Engineer: The target is a DUF6879 domain-containing protein from Kitasatospora: MPLRAPDFATLLRGARRTAAHLELRDSYNYTCDAPTVPLIRETVDRGVVLRRARIVAEPLADAMLSAYCAAGESVRWLPRSQASGIALPGKDFWLIDNRLVLFHWYTDNGAWAGHHFTGDPGAVKLCSAAFEAVWTRSLPHRSLLARPS

The starting nanobody is: QVQLVESGGGSVQAGGSLRLSCAASGNIRSVIVFGWFRQGPGKEREGVASIVTLDGSTYYTDSVKGRFTISQDNAKNTIYLQMNSLKPEDTAMYFCAGLKDIPSDYITESDVNYWGRGTQVTVSS

In silico complex, binder last:
């Protein structure tokens, strides 16, 4: 009989200092595995620094990004054309406290398809470097909203 | 590398209690779940309990819910399994387990990265 694995909410509730989320798709079909806005708010209220960066083909309004920003995330975006020189892990990820990575991926229609939690130091190092490279090149969420499609 | 050393096994009468300890050392920051597995006579190894290192959340197999409690002492890098109301069916070799990778919604024996050597628990009727 297998034991149940932790879910994403469990991992985010355990964050003490930082959580960084790199997003690689233009759009998402938000599912039950995506964090709720109250969970993000509670995490920020505990003093955790939450950063989200999305690599997009073109800037489009996304109501959920707006909600996460309002909940206290620092949200940025980067045009996909400007990400070519960055070594990326090939999956969306959360990096929690620079010690734990949740990789996750999606079906073609943007639905959650799977995940992999790892504490492997190599994976942590790769994701940290990729996130920071994207972050330093990215633009704030307000810039995305200022360019309506 | 992570090393796991169990202790606290022994013999006890049905209805009794035992507390297992698992001392963890090495690169323990890479471990995201600690757990206990057991293997009874003639049975496959099965998961008993697990604890998430980040937030202390715990999970139990149905047969031990309400009787067993897994806990963690971060200052001592030790994982405990408090076993109460023991039954003869709980007789098994108990193994401490460490996981750094969890590729699905469930934890099975094949997911374990680090094993202890085991400690025997024997419950007599």
């Amino acid at each position: 009989m297998p034991l149940r694995a932790p879910d994403f909410a469990t991992l985010l509730r355990g964050a003490r200092r930082t959580a960084a989320h790199l997003e690689l798709r233009d759009s998402y079909n938000y599912t039950c595995d995506a964090p709720t806005v109250p969970l993000i708010r509670e995490t920020v209220d505990r003093g955790v620094v939450l950063r989200r960066a999305r690599i997009v083909a073109e800037p489009l309004a996304d109501a959920m990004l707006s909600a996460y920003c309002a909940a206290g995330e620092s949200v940025r975006w980067l045009p996909r054309s400007q990400a070519s020189g960055i070594a990326l892990p090939g999956k969306d990820f959360w990096l929690i406290d620079n010690r734990l990575v949740l990789f996750h991926w999606y079906t073609d229609n943007g639905a959650w398809a799977g995940h992999h939690f790892t504490g492997d130091p190599g994976a942590v190092k790769l994701c940290s470097a990729a996130f920071e490279a994207v972050w330093t090149r990215s633009l704030p969420h307000r810039s995305l909203l200022a360019r309506p499609s | 590398q992570v090393q796991l050393v169990e202790s606290g096994g022994g013999s006890v009468q049905a209805g009794g209690s035992l507390r297992l300890s698992c001392a963890a050392s090495g690169n323990i920051r890479s471990v995201i779940v600690f757990g206990w597995f057991r293997q009874g006579p003639g049975k496959e190894r099965e998961g008993v309990a697990s604890i998430v290192t980040l937030d202390g959340s715990t999970y139990y197999t149905d047969s031990v819910k309400g009787r067993f409690t897994i806990s963690q002492d971060n200052a001592k890098n030790t994982i405990y399994l408090q076993m109460n109301s023991l039954k003869p069916e709980d007789t098994a070799m108990y193994f401490c387990a460490g996981l750094k990778d969890i590729p699905s919604d469930y934890i099975t024996e094949s997911d374990v990265n680090y094993w202890g050597r085991g400690t025997q628990v024997t419950v007599s009727s």

How does it sit?

Analyst: Everything here about structure and binding is predicted, not measured. Numbering runs sequentially along each chain. The binder's CDR3 makes backbone hydrogen bonds to two target stretches, one at L3 and A5, the other from F117 to G119. In CDR1, I32 rests against target L100, F117 and T118, while CDR2 covers target P6 and the nearby helix.

Engineer: Does binding get worse or better with S104Y?

Analyst: Most likely neither. This CDR3 serine only grazes the target. Tyrosine hydrogen-bonds to target D33 and lies against H115, but some packing elsewhere disappears, perhaps offsetting that. The start remains our baseline.

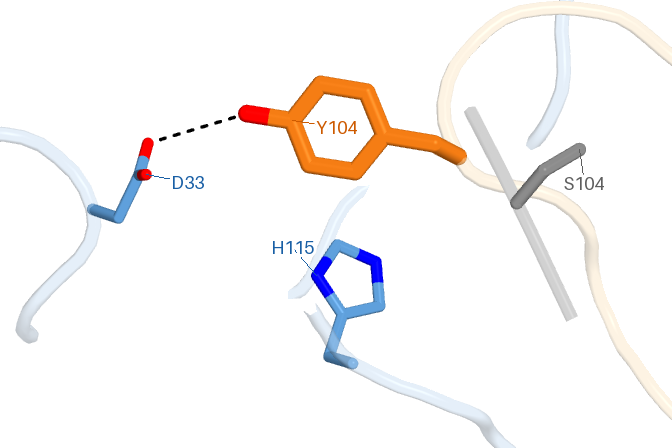
S104Y beside target D33 and H115, with the old side chain gray, the new one orange and target residues blue. Only one of the repeated predictions is pictured each time, with dashes for its possible hydrogen bonds; only those that persist from model to model count as bonds in the text.

Engineer: Would S30Y outcompete the baseline?

Analyst: Plausibly not; their predicted binding is evenly matched. The ring brings CDR1 into fuller contact with target G119 and P121, yet that brings no advantage.

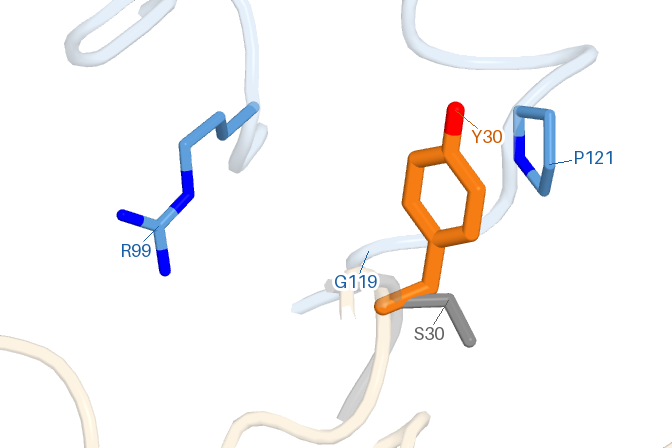
S30Y with target R99, G119 and P121.

Engineer: Briefly: I32L+V52I and binding?

Analyst: Predicted to impair it. Binder I32 sat against target L100, F117 and T118, and binder V52 against target P6 and T10. The variant cannot be placed reliably. Both swaps stay hydrophobic, so shape may matter, but neither can be singled out.

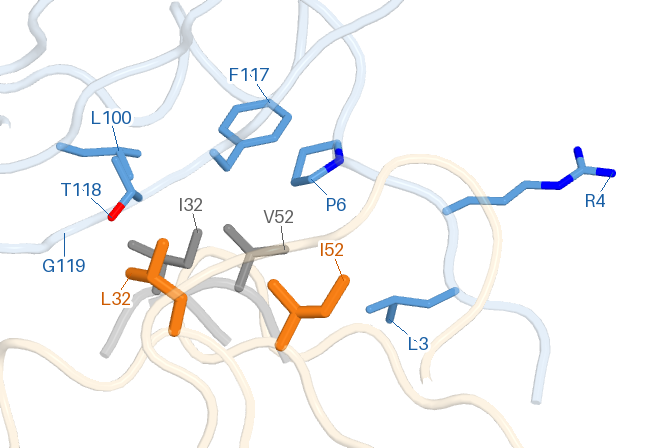
I32L+V52I with target P6, L100, F117 and T118.

Engineer: Is binding worse or better with I32V?

Analyst: Most likely neither, as modelled. The shorter valine gives up target T118 but still reaches L100 and F117, which may be the hydrophobic contact that counts.

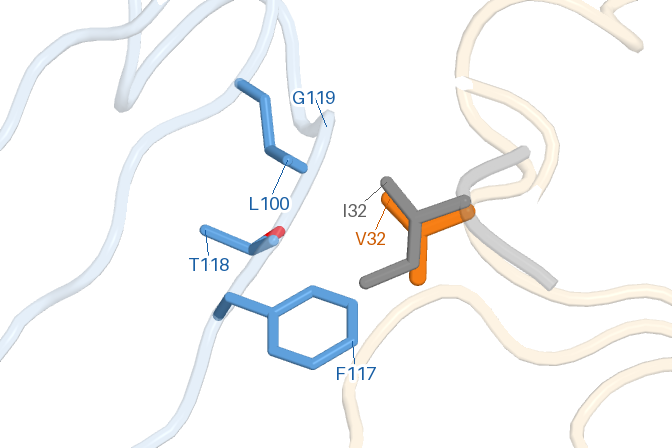
I32V with target L100, F117 and T118.

Engineer: Would R29E beat the baseline?

Analyst: Plausibly not; the prediction is a tie. The swap removes a positive CDR1 charge near target R99, but glutamate hardly reaches that arginine. The repulsion apparently costs little.

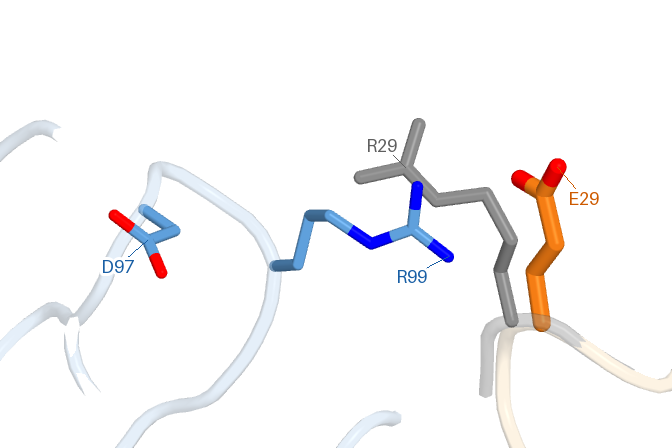
R29E with target D97 and R99.

Engineer: What does D101Y do to binding?

Analyst: Impairs it severely, in the prediction. The CDR3 aspartate hydrogen-bonded to target H116 and T118, and with tyrosine no dependable arrangement emerges. A bulky ring probably suits this polar spot poorly.

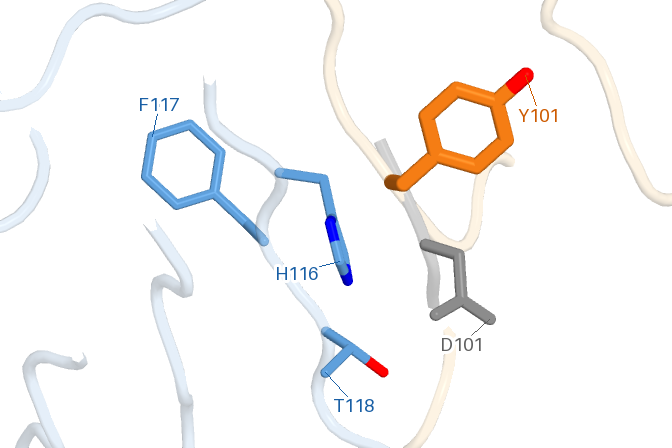
D101Y with target H116, F117 and T118.

Engineer: Worse or better with V52L?

Analyst: Worse predicted binding, most likely. Valine in CDR2 touched target P6 and T10. Leucine keeps only P6, and binder V33 loses its contact with that proline, suggesting the longer side chain fits less neatly.

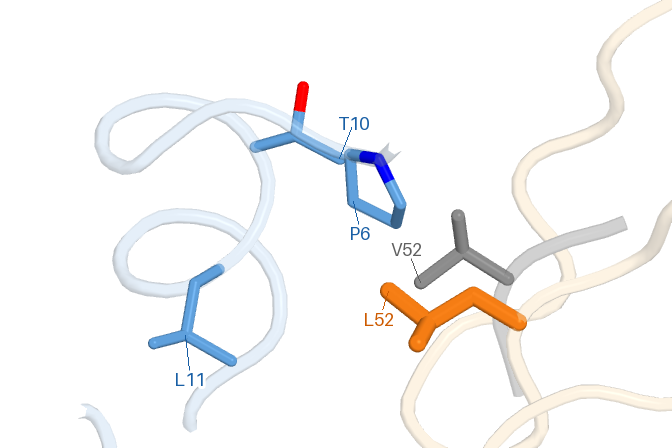
V52L with target P6, T10 and L11.

Engineer: Would K100Y+I102Y outcompete the baseline?

Analyst: No, it is expected to lose badly. Binder K100 formed a salt bridge with target D120, and binder I102 nestled against target P6 and F117. The variant's placement is uncertain, so contacts cannot say which CDR3 swap is responsible.

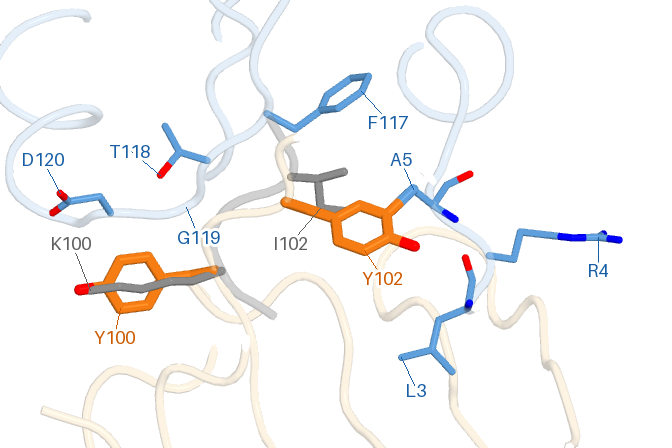
K100Y+I102Y with target F117, T118, G119 and D120.

Engineer: Briefly: Y59S+D101E?

Analyst: No predicted effect on binding. Serine largely gives up the CDR2 ring's contacts with target R4 and P6. Glutamate keeps the hydrogen bond to target H116, though not to T118. Retaining an acid may explain why this is tolerated where D101Y is not.

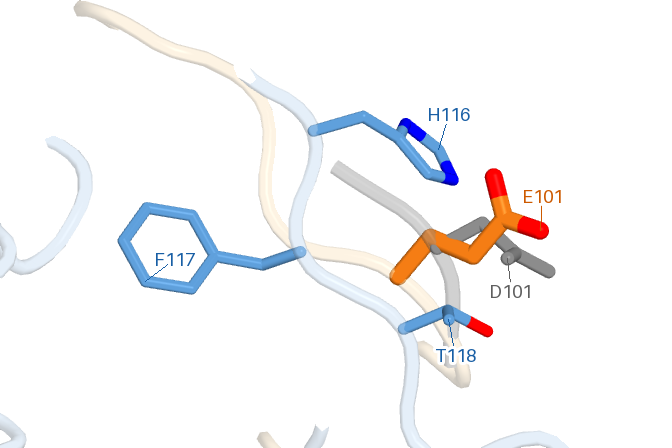
D101E with target H116, F117 and T118.

Engineer: Does S50K+I102P make binding worse or better?

Analyst: Much worse, by prediction. Binder S50 in CDR2 only brushed target L3 and R4, while binder I102 shared a backbone hydrogen bond with target F117. Proline lacks the amide hydrogen such pairing can use, but with two swaps and no trustworthy structure, the cause stays open.

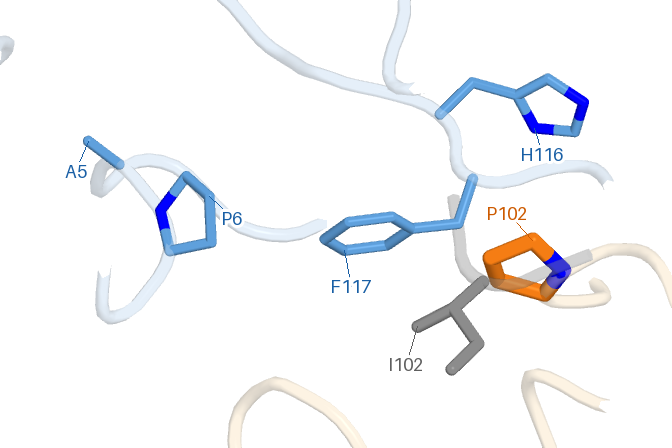
I102P with target A5, P6, H116 and F117.

Engineer: Would L54H win against the baseline?

Analyst: Yes, the predictions suggest it would. The CDR2 leucine lay against target L11, G14 and L100. Histidine instead hydrogen-bonds to target D97, so a polar ring may suit this partly charged area. This variant becomes the baseline.

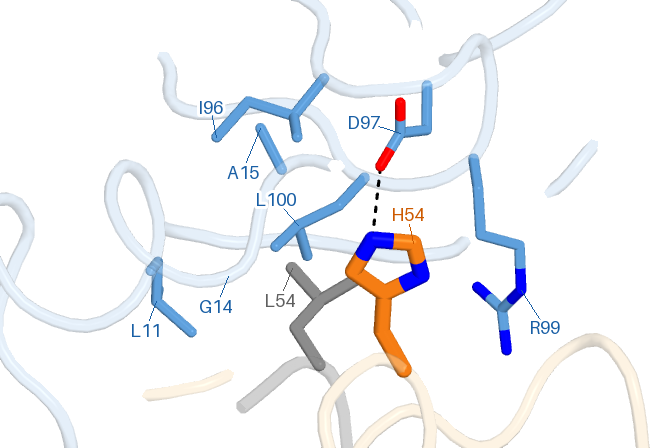
L54H with target L11, G14, D97 and L100.

Engineer: I32F+Y59G and binding?

Analyst: No computed effect. Phenylalanine still covers target L100 and F117, though not T118 or G119, and glycine drops the contact with target P6. Again the binder's Y59 ring looks dispensable.

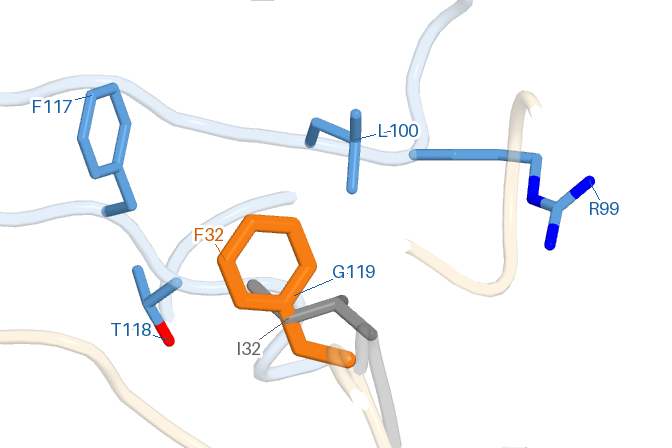
I32F with target L100, F117, T118 and G119.

Engineer: Is D55E+Y106D worse or better?

Analyst: Worse, most likely, for modelled binding. In CDR2, glutamate adds target L11 to the existing G14 contact. In CDR3, aspartate keeps target P2 and L3 but loses R4. Removing the ring's broad surface could be the cost, though neither swap appears alone.

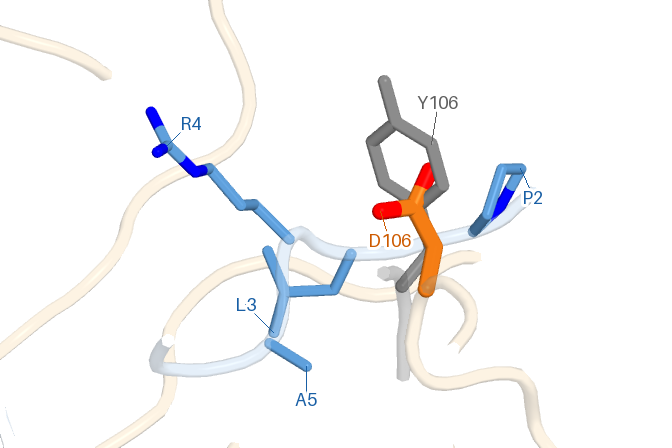
Y106D with target P2, L3 and R4.

Engineer: Would I102W outcompete the baseline?

Analyst: No, it is predicted to lose by a wide margin. Isoleucine fitted against target P6 and F117, whereas tryptophan leaves the binder without a convincing position. It is probably too large for a place where the backbones pair.

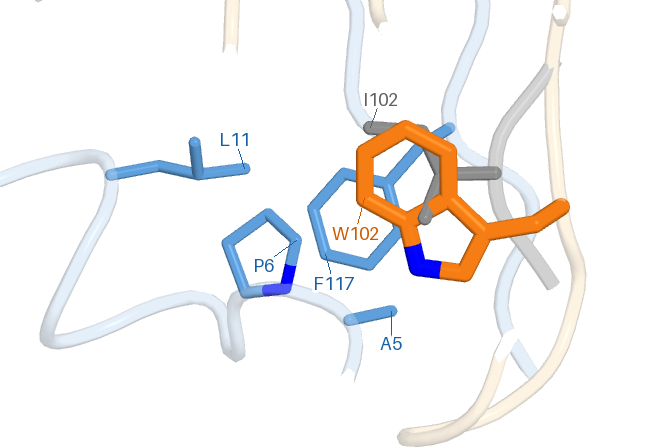
I102W with target P6, L11 and F117.

Engineer: Briefly: P103N and binding?

Analyst: Predicted to improve it. The CDR3 proline scarcely met target A5, while asparagine settles against target H116, and binder H54 picks up target L100. Releasing proline's backbone constraint may help the loop fit. The baseline now carries L54H+P103N.

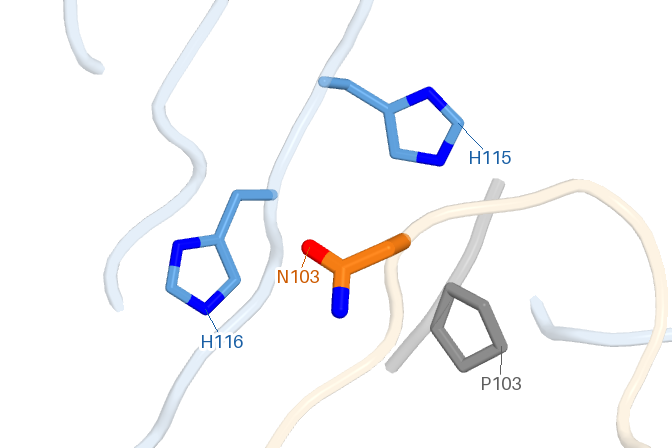
P103N with target H115 and H116.

Engineer: Does binding get worse or better with D55E+K100Y?

Analyst: Much better, according to the prediction. Binder D55 touched target G14, and the longer glutamate spans T10, R13 and G14 on that helix. In this baseline, binder K100 made just a backbone hydrogen bond to target T118. Tyrosine keeps it, adds one to target G119 and leans on D120. Binder H54 also trades target D97 for packing against R99.

Broader coverage of both patches may explain the gain, but neither swap earns separate credit. Each appeared in a losing pair, which casts suspicion on their earlier partners, although the baseline has changed since. Both are carried forward.

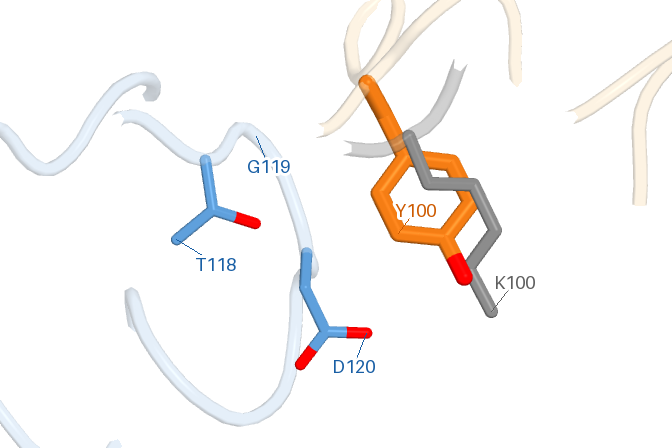
K100Y with target T118, G119 and D120.

Engineer: Would Y59H+I102P beat that baseline?

Analyst: No, it is expected to fall far behind. Histidine preserves the contact with target R4. Proline still touches target F117 but loses the backbone hydrogen bond, and binder D101 loses its bond to target T118. Disrupted CDR3 pairing is the likelier cause, though the swaps are not separated.

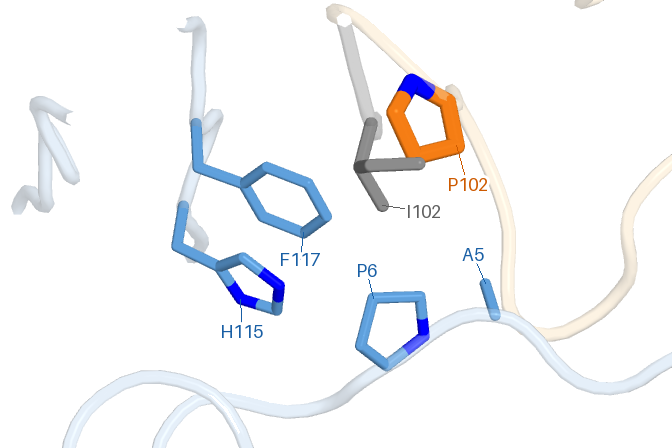
I102P with target A5, P6, H115 and F117.

Engineer: What does I32Q do to binding?

Analyst: Impairs it greatly, as modelled. Glutamine hydrogen-bonds to target R99 and keeps L100, but leaves F117 and T118. Binder Y100 also loses its backbone bond to target T118. A new polar contact seemingly cannot replace hydrophobic cover here.

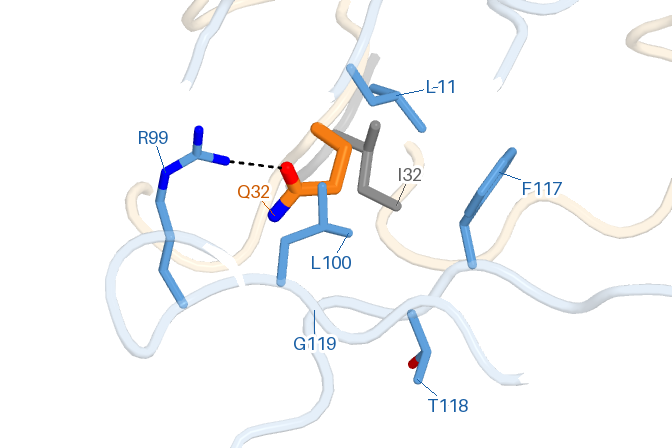
I32Q with target R99, L100, F117 and T118.

Engineer: Which design comes out best overall?

Analyst: L54H+D55E+K100Y+P103N, with far better predicted binding than the start and a confidently modelled interface: QVQLVESGGGSVQAGGSLRLSCAASGNIRSVIVFGWFRQGPGKEREGVASIVTHEGSTYYTDSVKGRFTISQDNAKNTIYLQMNSLKPEDTAMYFCAGLYDINSDYITESDVNYWGRGTQVTVSS

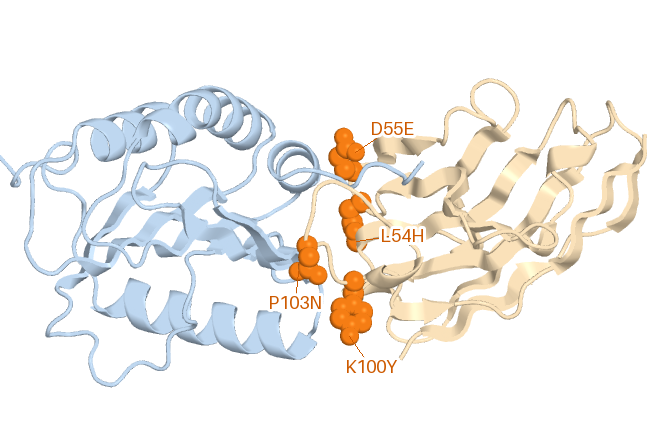
The final complex, with the target pale blue, the binder pale orange and side chains that differ from the start as orange spheres.

Engineer: So what does this target want from a binder?

Analyst: The predictions favor a CDR3 whose backbone pairs with target L3, A5, F117 and G119. Within that loop, they favor isoleucine at 102, an acid at 101 facing target H116, asparagine over proline at 103, and probably tyrosine at 106 against the target's N-terminal stretch.

Binder position 32 seems to need a hydrophobic side chain covering target L100 and F117. Isoleucine and valine serve, as does phenylalanine alongside Y59G, while leucine remains in doubt. In CDR2, valine is preferred at 52 and histidine at 54. Binder E55 along the target helix and binder Y100 beside target D120 are favored as a pair.

The changes to avoid are large rings at binder 101 or 102, glutamine at 32, leucine at 52 and probably proline at 102. Binder positions 29, 30, 59 and 104 look tolerant, and added contacts at 30 or 104 bring no predicted gain in binding.